Engineer: A loop tyrosine lies beside a stretch of largely hydrophobic strands on our target, a Pseudomonas phage tail protein.

The target sequence is: MRIWGADGALQIDENSFTIRVALSTLVTFEAGAAKGSQDFAVPGVGPGNGTAIVIPIGPYSASQTQFETEMLDGVARVYNHTRTYASSFRSSGTMRLIVMRWS

The starting 66-residue minibinder is: DNLSERERITRGKAYMAVKVIYKEDPGAVLTEERIADIVRQLRLNGVPATVEHLREANARVLRELQ

Modelled complex:
């Protein structure tokens, strides 16, 4: 039996607790791109019921250490930099954005 | 007990993150550096994950893939 729903939805059957993958997509920032962000629509998911992460495709490299994510109402936002340092390194390359939802 | 439920939810989120990583990259190796980065991202997103949560999730998922 498949533990994934259609097209990559995963459900964990554990009492009334359920986590699903709401989005799995590729995010690319070109080398040399200015500090910025990209938004990905995730209807019905927000900071109260969702979490976003980015993971490398293949080996983890030094160019990928500063990506950050933010879960907003209906949108997952990916930054190519850490937001807390004005002089932070800009990350580049392709990452996989994963948005998990619960409830 | 709210603390116990939060711990279960956190373990579930760690488990889900690891499962998706291996699904999307079956050749992945979750080194301590990669685990630390996943923990960093989860914590930035309000999930109180620890390295231990991710290590446990990794061990569990690897057993399931055998």
């Amino acid at each position: 039996m498949r533990i994934w729903g259609a097209d990559g939805a995963l459900q964990i059957d554990e009492n009334s607790f359920t986590i699903r993958v709401a989005l799995s997509t590729l995010v690319t920032f070109e080398a040399g791109a200015a500090k910025g962000s990209q938004d990905f629509a995730v209807p019905g998911v927000g900071p109260g019921n969702g979490t976003a992460i980015v993971i490398p495709i293949g080996p983890y490299s030094a160019s990928q250490t500063q990506f950050e994510t933010e879960m907003l109402d209906g949108v997952a936002r990916v930054y190519n930099h850490t937001r807390t340092y004005a002089s932070s390194f800009r990350s580049s390359g392709t990452m996989r954005l994963i948005v998990m939802r619960w409830s | 007990d709210n603390l116990s439920e939060r711990e279960r939810i956190t373990r579930g989120k760690a488990y889900m993150a690891v499962k998706v990583i291996y699904k999307e990259d079956p050749g992945a190796v979750l080194t301590e550096e990669r685990i630390a980065d996943i923990v960093r991202q989860l914590r930035l997103n309000g999930v109180p994950a620890t390295v231990e949560h991710l290590r446990e999730a990794n061990a569990r998922v690897l057993r399931e893939l055998q």

Analyst: Every structure and outcome here is computed, with no measured affinity behind it.

Engineer: What does V20M do in the binder's first helix?

Analyst: It ranks about level with the start, which remains the working design. Val20 rests against target Trp4 and Ile98. Methionine keeps Ile98 and trades Trp4 for Val21, apparently an even hydrophobic exchange.

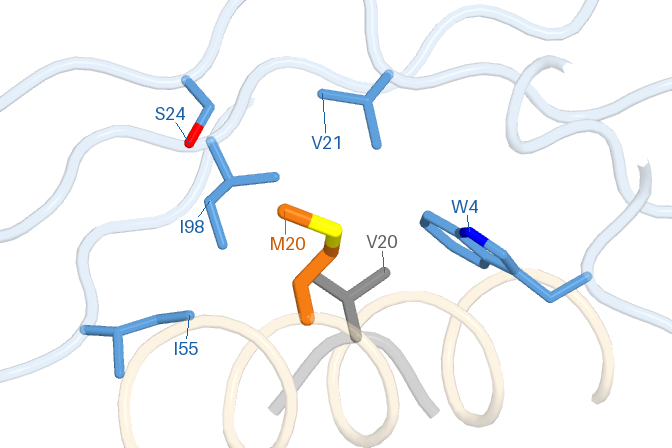
V20M is shown with the old side chain gray, the new one orange, and target residues including Trp4, Val21 and Ile98 blue. In every panel, a dashed line is a polar contact in that particular model; the text counts only contacts that most of the models share.

Engineer: And I21K/L44F, one change in each of the first two helices?

Analyst: That variant ranks far lower. Ile21 originally meets target Ile55, and Leu44 meets target Glu68, but the new complex cannot be placed reliably. A charge at a hydrophobic contact may be costly, though neither change is isolated.

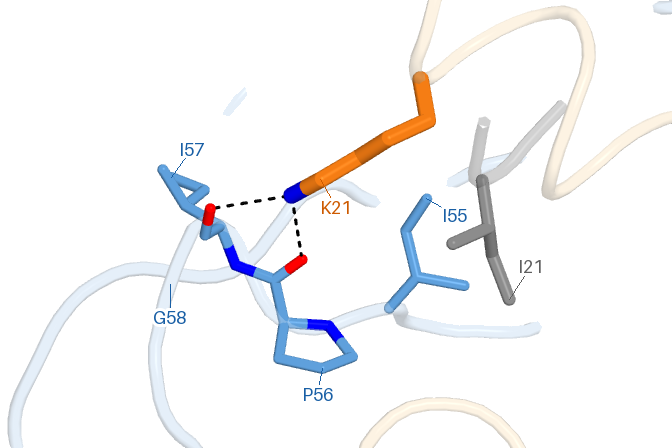
I21K is shown near target Ile55 and Pro56.

Engineer: What about K23Y in the first helix?

Analyst: It scores about the same. Lys23 leans on target Trp4, whereas tyrosine finds no lasting partner. Elsewhere, binder Val20 gains target Val21, and binder Glu24 hydrogen-bonds to target Ser24.

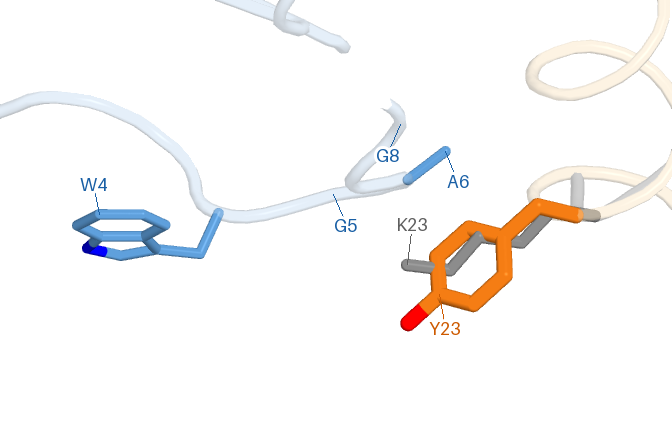
K23Y is shown near target Trp4 and Gly8.

Engineer: How does Q41K fare in the second helix?

Analyst: It is predicted to bind far worse. Gln41 fits against target Ile53 and Val54 and hydrogen-bonds to the Val54 backbone. Lysine still touches Val54 but leaves Ile53 and bonds to the target's Thr65 backbone instead. Binder Arg40 and Asn45 also lose contacts, suggesting that the neutral amide suits this strand better than a long, charged side chain.

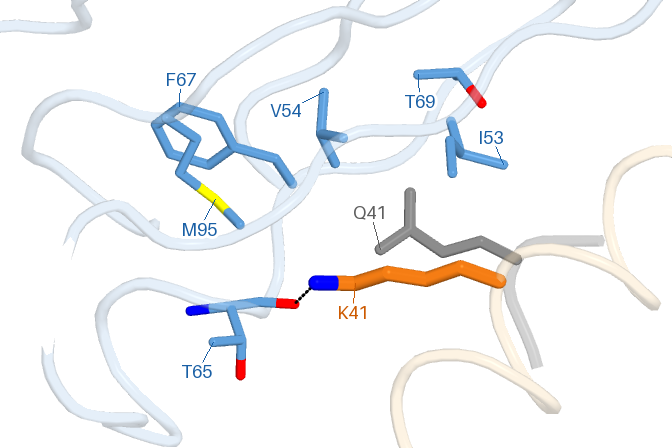
Q41K is shown with target Ile53, Val54 and Thr65.

Engineer: Back at position 23, what about K23H?

Analyst: It ranks lower than the working design. Histidine gives up target Trp4, but so does tyrosine without penalty, so that loss alone doesn't explain it.

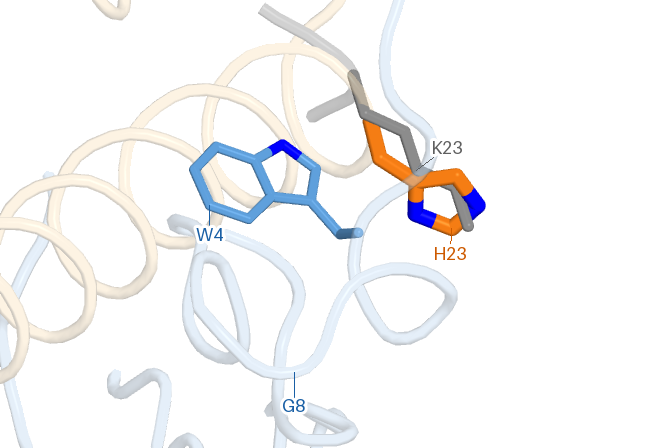
K23H is shown beside target Trp4 and Gly8.

Engineer: What happens with L42W in the second helix?

Analyst: It is a poorer predicted binder. Both side chains touch target Ile53, but with tryptophan the binder shifts. Its Met16 loses target Leu10, while its Asn45 leaves target Thr51 and swaps a backbone bond from Ala52 to Thr69. The large ring probably crowds this spot.

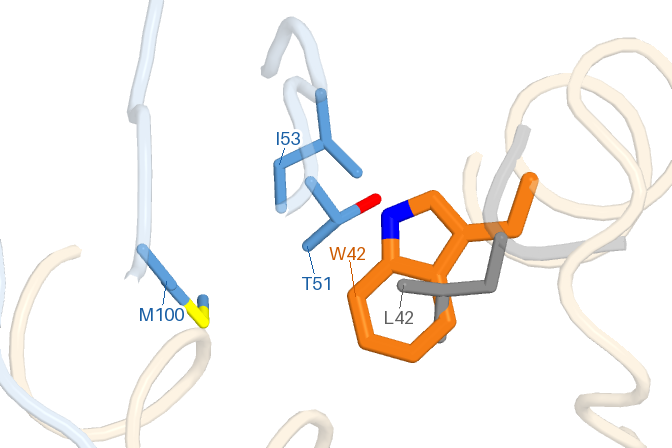
L42W is shown with target Thr51, Ile53 and Met100.

Engineer: And R40V, on the same helix?

Analyst: The ranking hardly moves. Arginine's hydrogen bonds to the target backbone at Thr65 and Phe67 give way to valine resting on Tyr60, the loop tyrosine. The binder repositions, gaining some contacts and losing others, so those bonds seem replaceable.

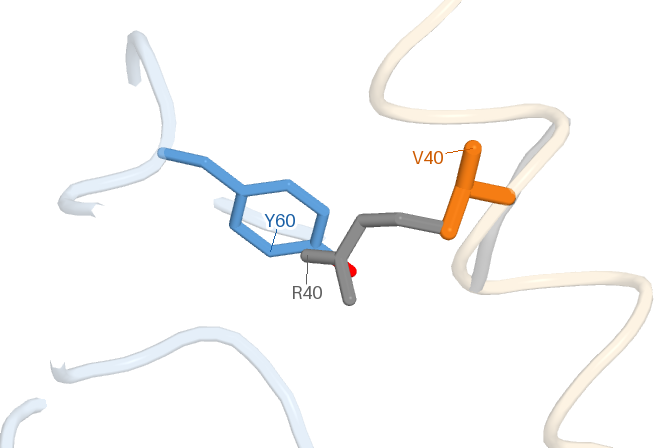
R40V is shown near target Tyr60, with the old binder laid onto the new pose.

Engineer: What does D37F/R40K do there?

Analyst: It scores on a par with the working design. Asp37 touches and hydrogen-bonds to target Tyr60. Phenylalanine loses that bond but spreads over target Val54, Pro56, Tyr60, Thr65 and Met95, while Lys40 lacks arginine's backbone bonds. Gains and losses may cancel.

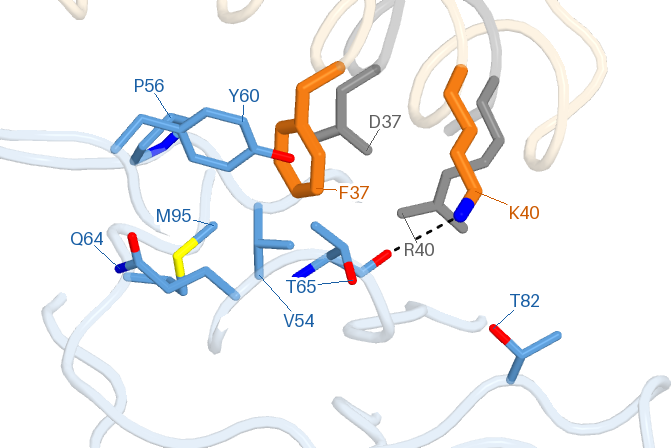
D37F/R40K is shown with target Val54, Pro56, Tyr60, Thr65 and Met95.

Engineer: How about V20Y?

Analyst: It is expected to be a weaker binder. Tyrosine exchanges target Trp4 for Val21 and keeps Ile98, just as methionine does. Here, though, binder Met16 loses target Met100 and binder Asn45 loses target Thr51. A rigid ring may be harder to accommodate than a flexible chain.

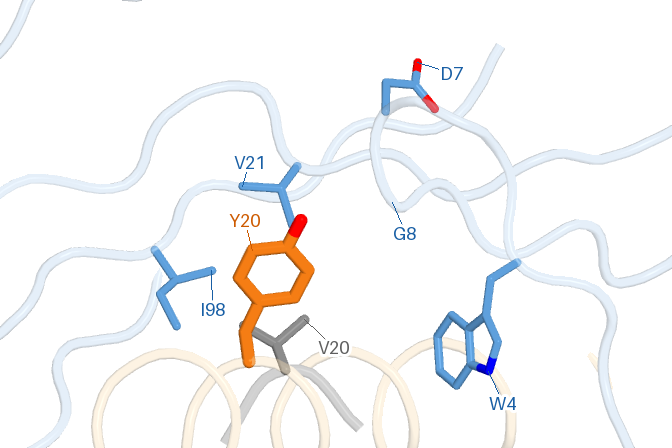
V20Y is shown with target Trp4, Val21 and Ile98.

Engineer: And R34Y in the second helix?

Analyst: It ranks higher and becomes the working design. Arg34 lies against target Tyr60 alone, while tyrosine also covers Pro56. An aromatic face plausibly suits those two loop rings. Binder Glu24 gains a bond to target Ser24, although binder Arg40 loses its bond to target Phe67 and binder Leu42 eases off target Ile53.

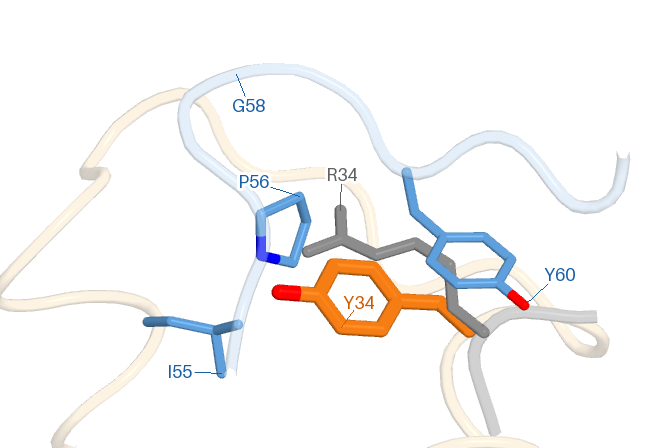
R34Y is shown beside target Pro56 and Tyr60.

Engineer: With Tyr34 in place, what does L42V do?

Analyst: Predicted binding is essentially unchanged, so leucine stays. Leu42 now only grazes target Thr51, Ile53 and Met100, and valine grazes the first two, so there seems little packing to lose.

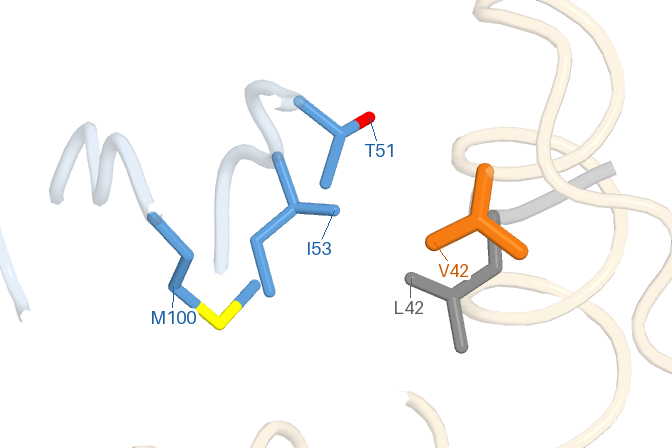
L42V is shown near target Thr51, Ile53 and Met100.

Engineer: What about Y34A?

Analyst: It scores far below the working design. Alanine loses target Pro56 and scarcely reaches Tyr60, and the binder shifts. A new salt bridge from binder Arg40 to target Glu68 doesn't compensate. This suggests that a large side chain at position 34 anchors the helix against the loop.

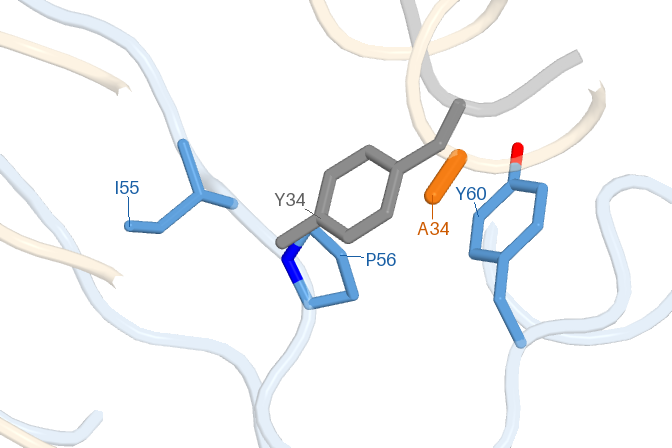
Y34A is shown beside target Pro56 and Tyr60.

Engineer: And L42P/L44A in that helix?

Analyst: This variant is predicted to bind worse. Pro42 makes only glancing contacts, and Ala44 loses leucine's hold on target Glu68. As the binder moves, its Gln41 leaves target Ile53 and its Asn45 loses target Thr51 and Ala52. Proline may distort the helix, but the two effects can't be separated.

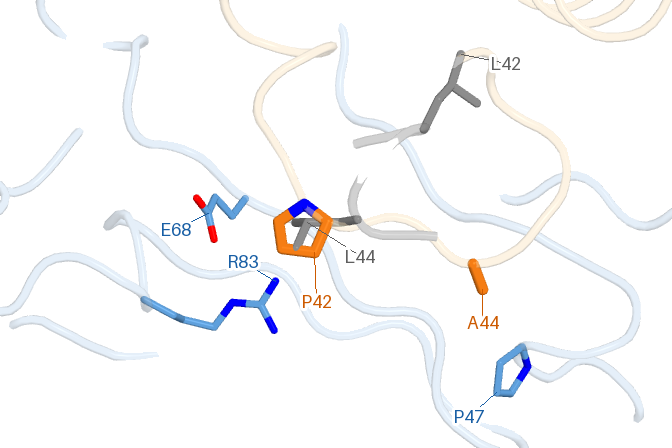
L42P/L44A is shown near target Glu68 and Arg83, with the old binder laid onto the new pose.

Engineer: What does A17F do in the first helix?

Analyst: It is a better predicted binder and is carried forward. Ala17 reaches only target Met100, whereas phenylalanine spans Thr51, Ile53, Ile98 and Met100. The ring appears to fill vacant space over the hydrophobic strands. Binder Leu42 also regains target Ile53.

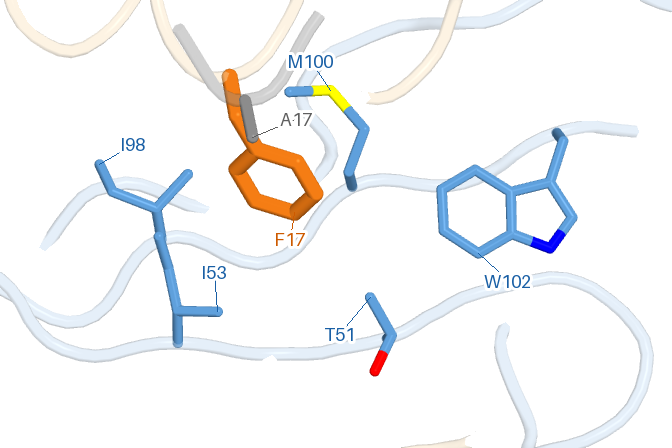
A17F is shown with target Thr51, Ile53, Ile98 and Met100.

Engineer: And I9R/K13I, earlier in that helix?

Analyst: The pair scores above the working design, and both changes are kept. Binder position 9 moves from target Ile12 and the target's own Phe17 to Trp102. Ile13 retains lysine's partners, target Ile19 and Trp102. Isoleucine may suit that nonpolar patch, and arginine can lie along an aromatic ring, but neither earns the credit alone.

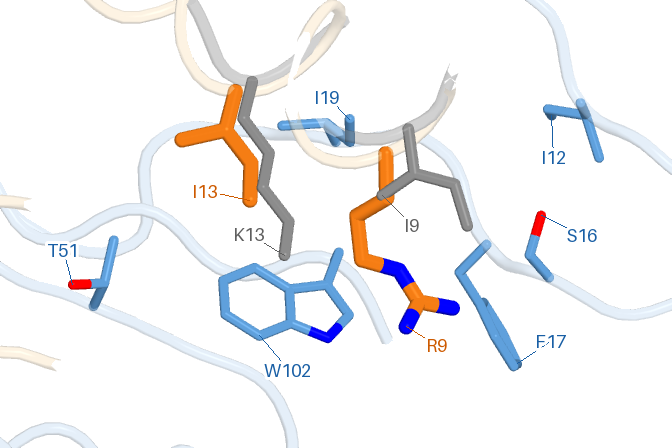
I9R/K13I is shown with target Ile12, Phe17, Ile19 and Trp102.

Engineer: How does E5T fare, near the start of the helix?

Analyst: It ranks about the same and isn't kept. Glu5 sits near the like charge of target Asp13, while threonine just brushes target Phe17. Any repulsion there seems to cost little.

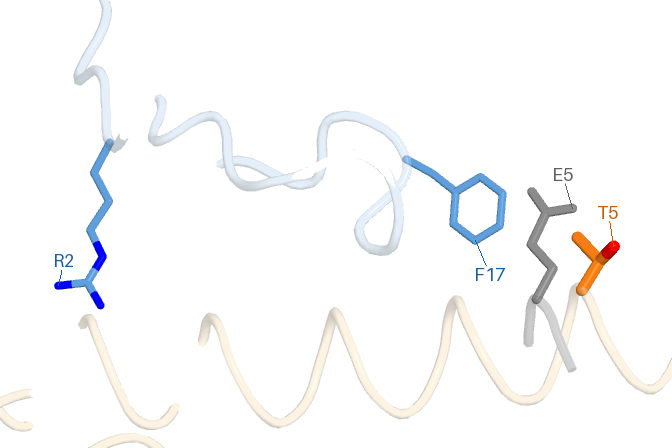
E5T is shown near target Arg2 and Phe17.

Engineer: What about R9K/V47E, in the first helix and a loop?

Analyst: It is expected to be a much weaker binder. Arg9 touches target Trp102 and Val47 touches target Thr51, but neither replacement holds a steady contact, and the binder shifts. Losing arginine's flat end group or putting a charge in valine's place could each contribute.

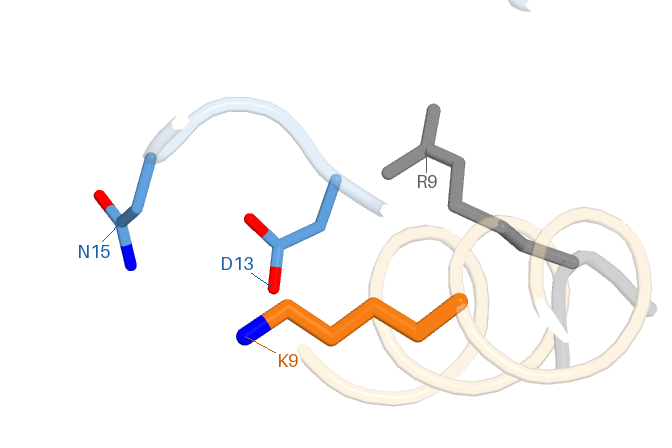
R9K is shown near target Asp13 and Asn15, with the old binder laid onto the new pose.

Engineer: And R8K in the first helix?

Analyst: It scores level with the working design, so arginine stays. Arg8 only skims target Asp13, and lysine skims Glu14 and Asn15, as might be expected of a peripheral position.

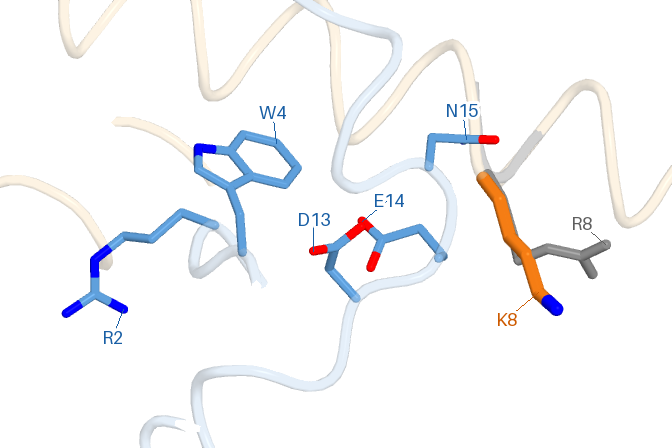
R8K is shown near target Asp13, Glu14 and Asn15.

Engineer: What does V20M do in the current working design?

Analyst: Again it ranks about the same, and valine stays. Methionine keeps valine's contacts with target Val21 and Ile98 and adds Met100, with no evident benefit.

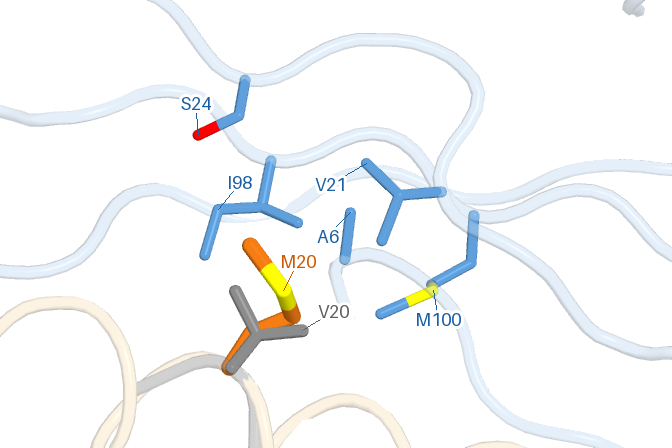
V20M is shown with target Val21, Ile98 and Met100.

Engineer: Which design ranks highest overall?

Analyst: The one carrying I9R/K13I/A17F/R34Y, which is predicted to bind far better than the start and has a confidently modelled interface.

Its sequence is: DNLSERERRTRGIAYMFVKVIYKEDPGAVLTEEYIADIVRQLRLNGVPATVEHLREANARVLRELQ

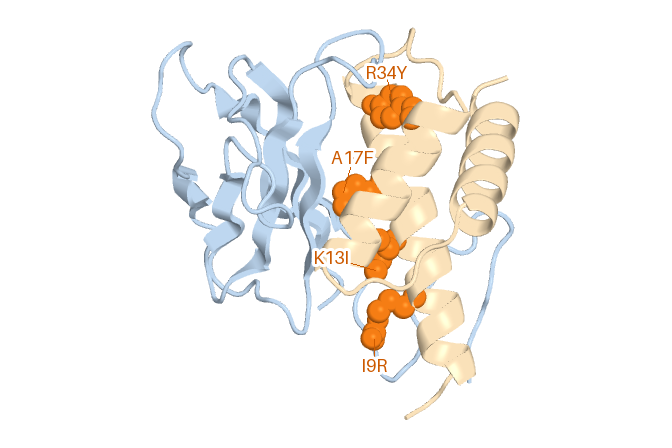
The whole complex is shown with the target pale blue, the binder pale orange and the I9R/K13I/A17F/R34Y side chains as orange spheres.

Engineer: So what does this target want from a binder?

Analyst: The predictions favor two aromatic anchors on the binder: Phe17 over the target's hydrophobic strands, and Tyr34 against target Pro56 and Tyr60. They also favor binder Arg9 and Ile13 together beside target Trp102, and Gln41 bonded to the target's Val54 backbone. Binder Met16, Ile21, Leu44 and Val47 supply nonpolar packing, while Glu24 pairs with target Arg96 and Asn45 bonds to target Ala52 and Thr69, though none of these is varied alone.

Binder positions 20 and 42 do best with aliphatic side chains, while 5, 8 and 40 tolerate the changes tried. The predictions argue against bulky rings at 20 or 42, histidine at 23, alanine at 34 and lysine at 41. Less certainly, since those changes come in pairs, they disfavor charges at 21 or 47 and proline at 42.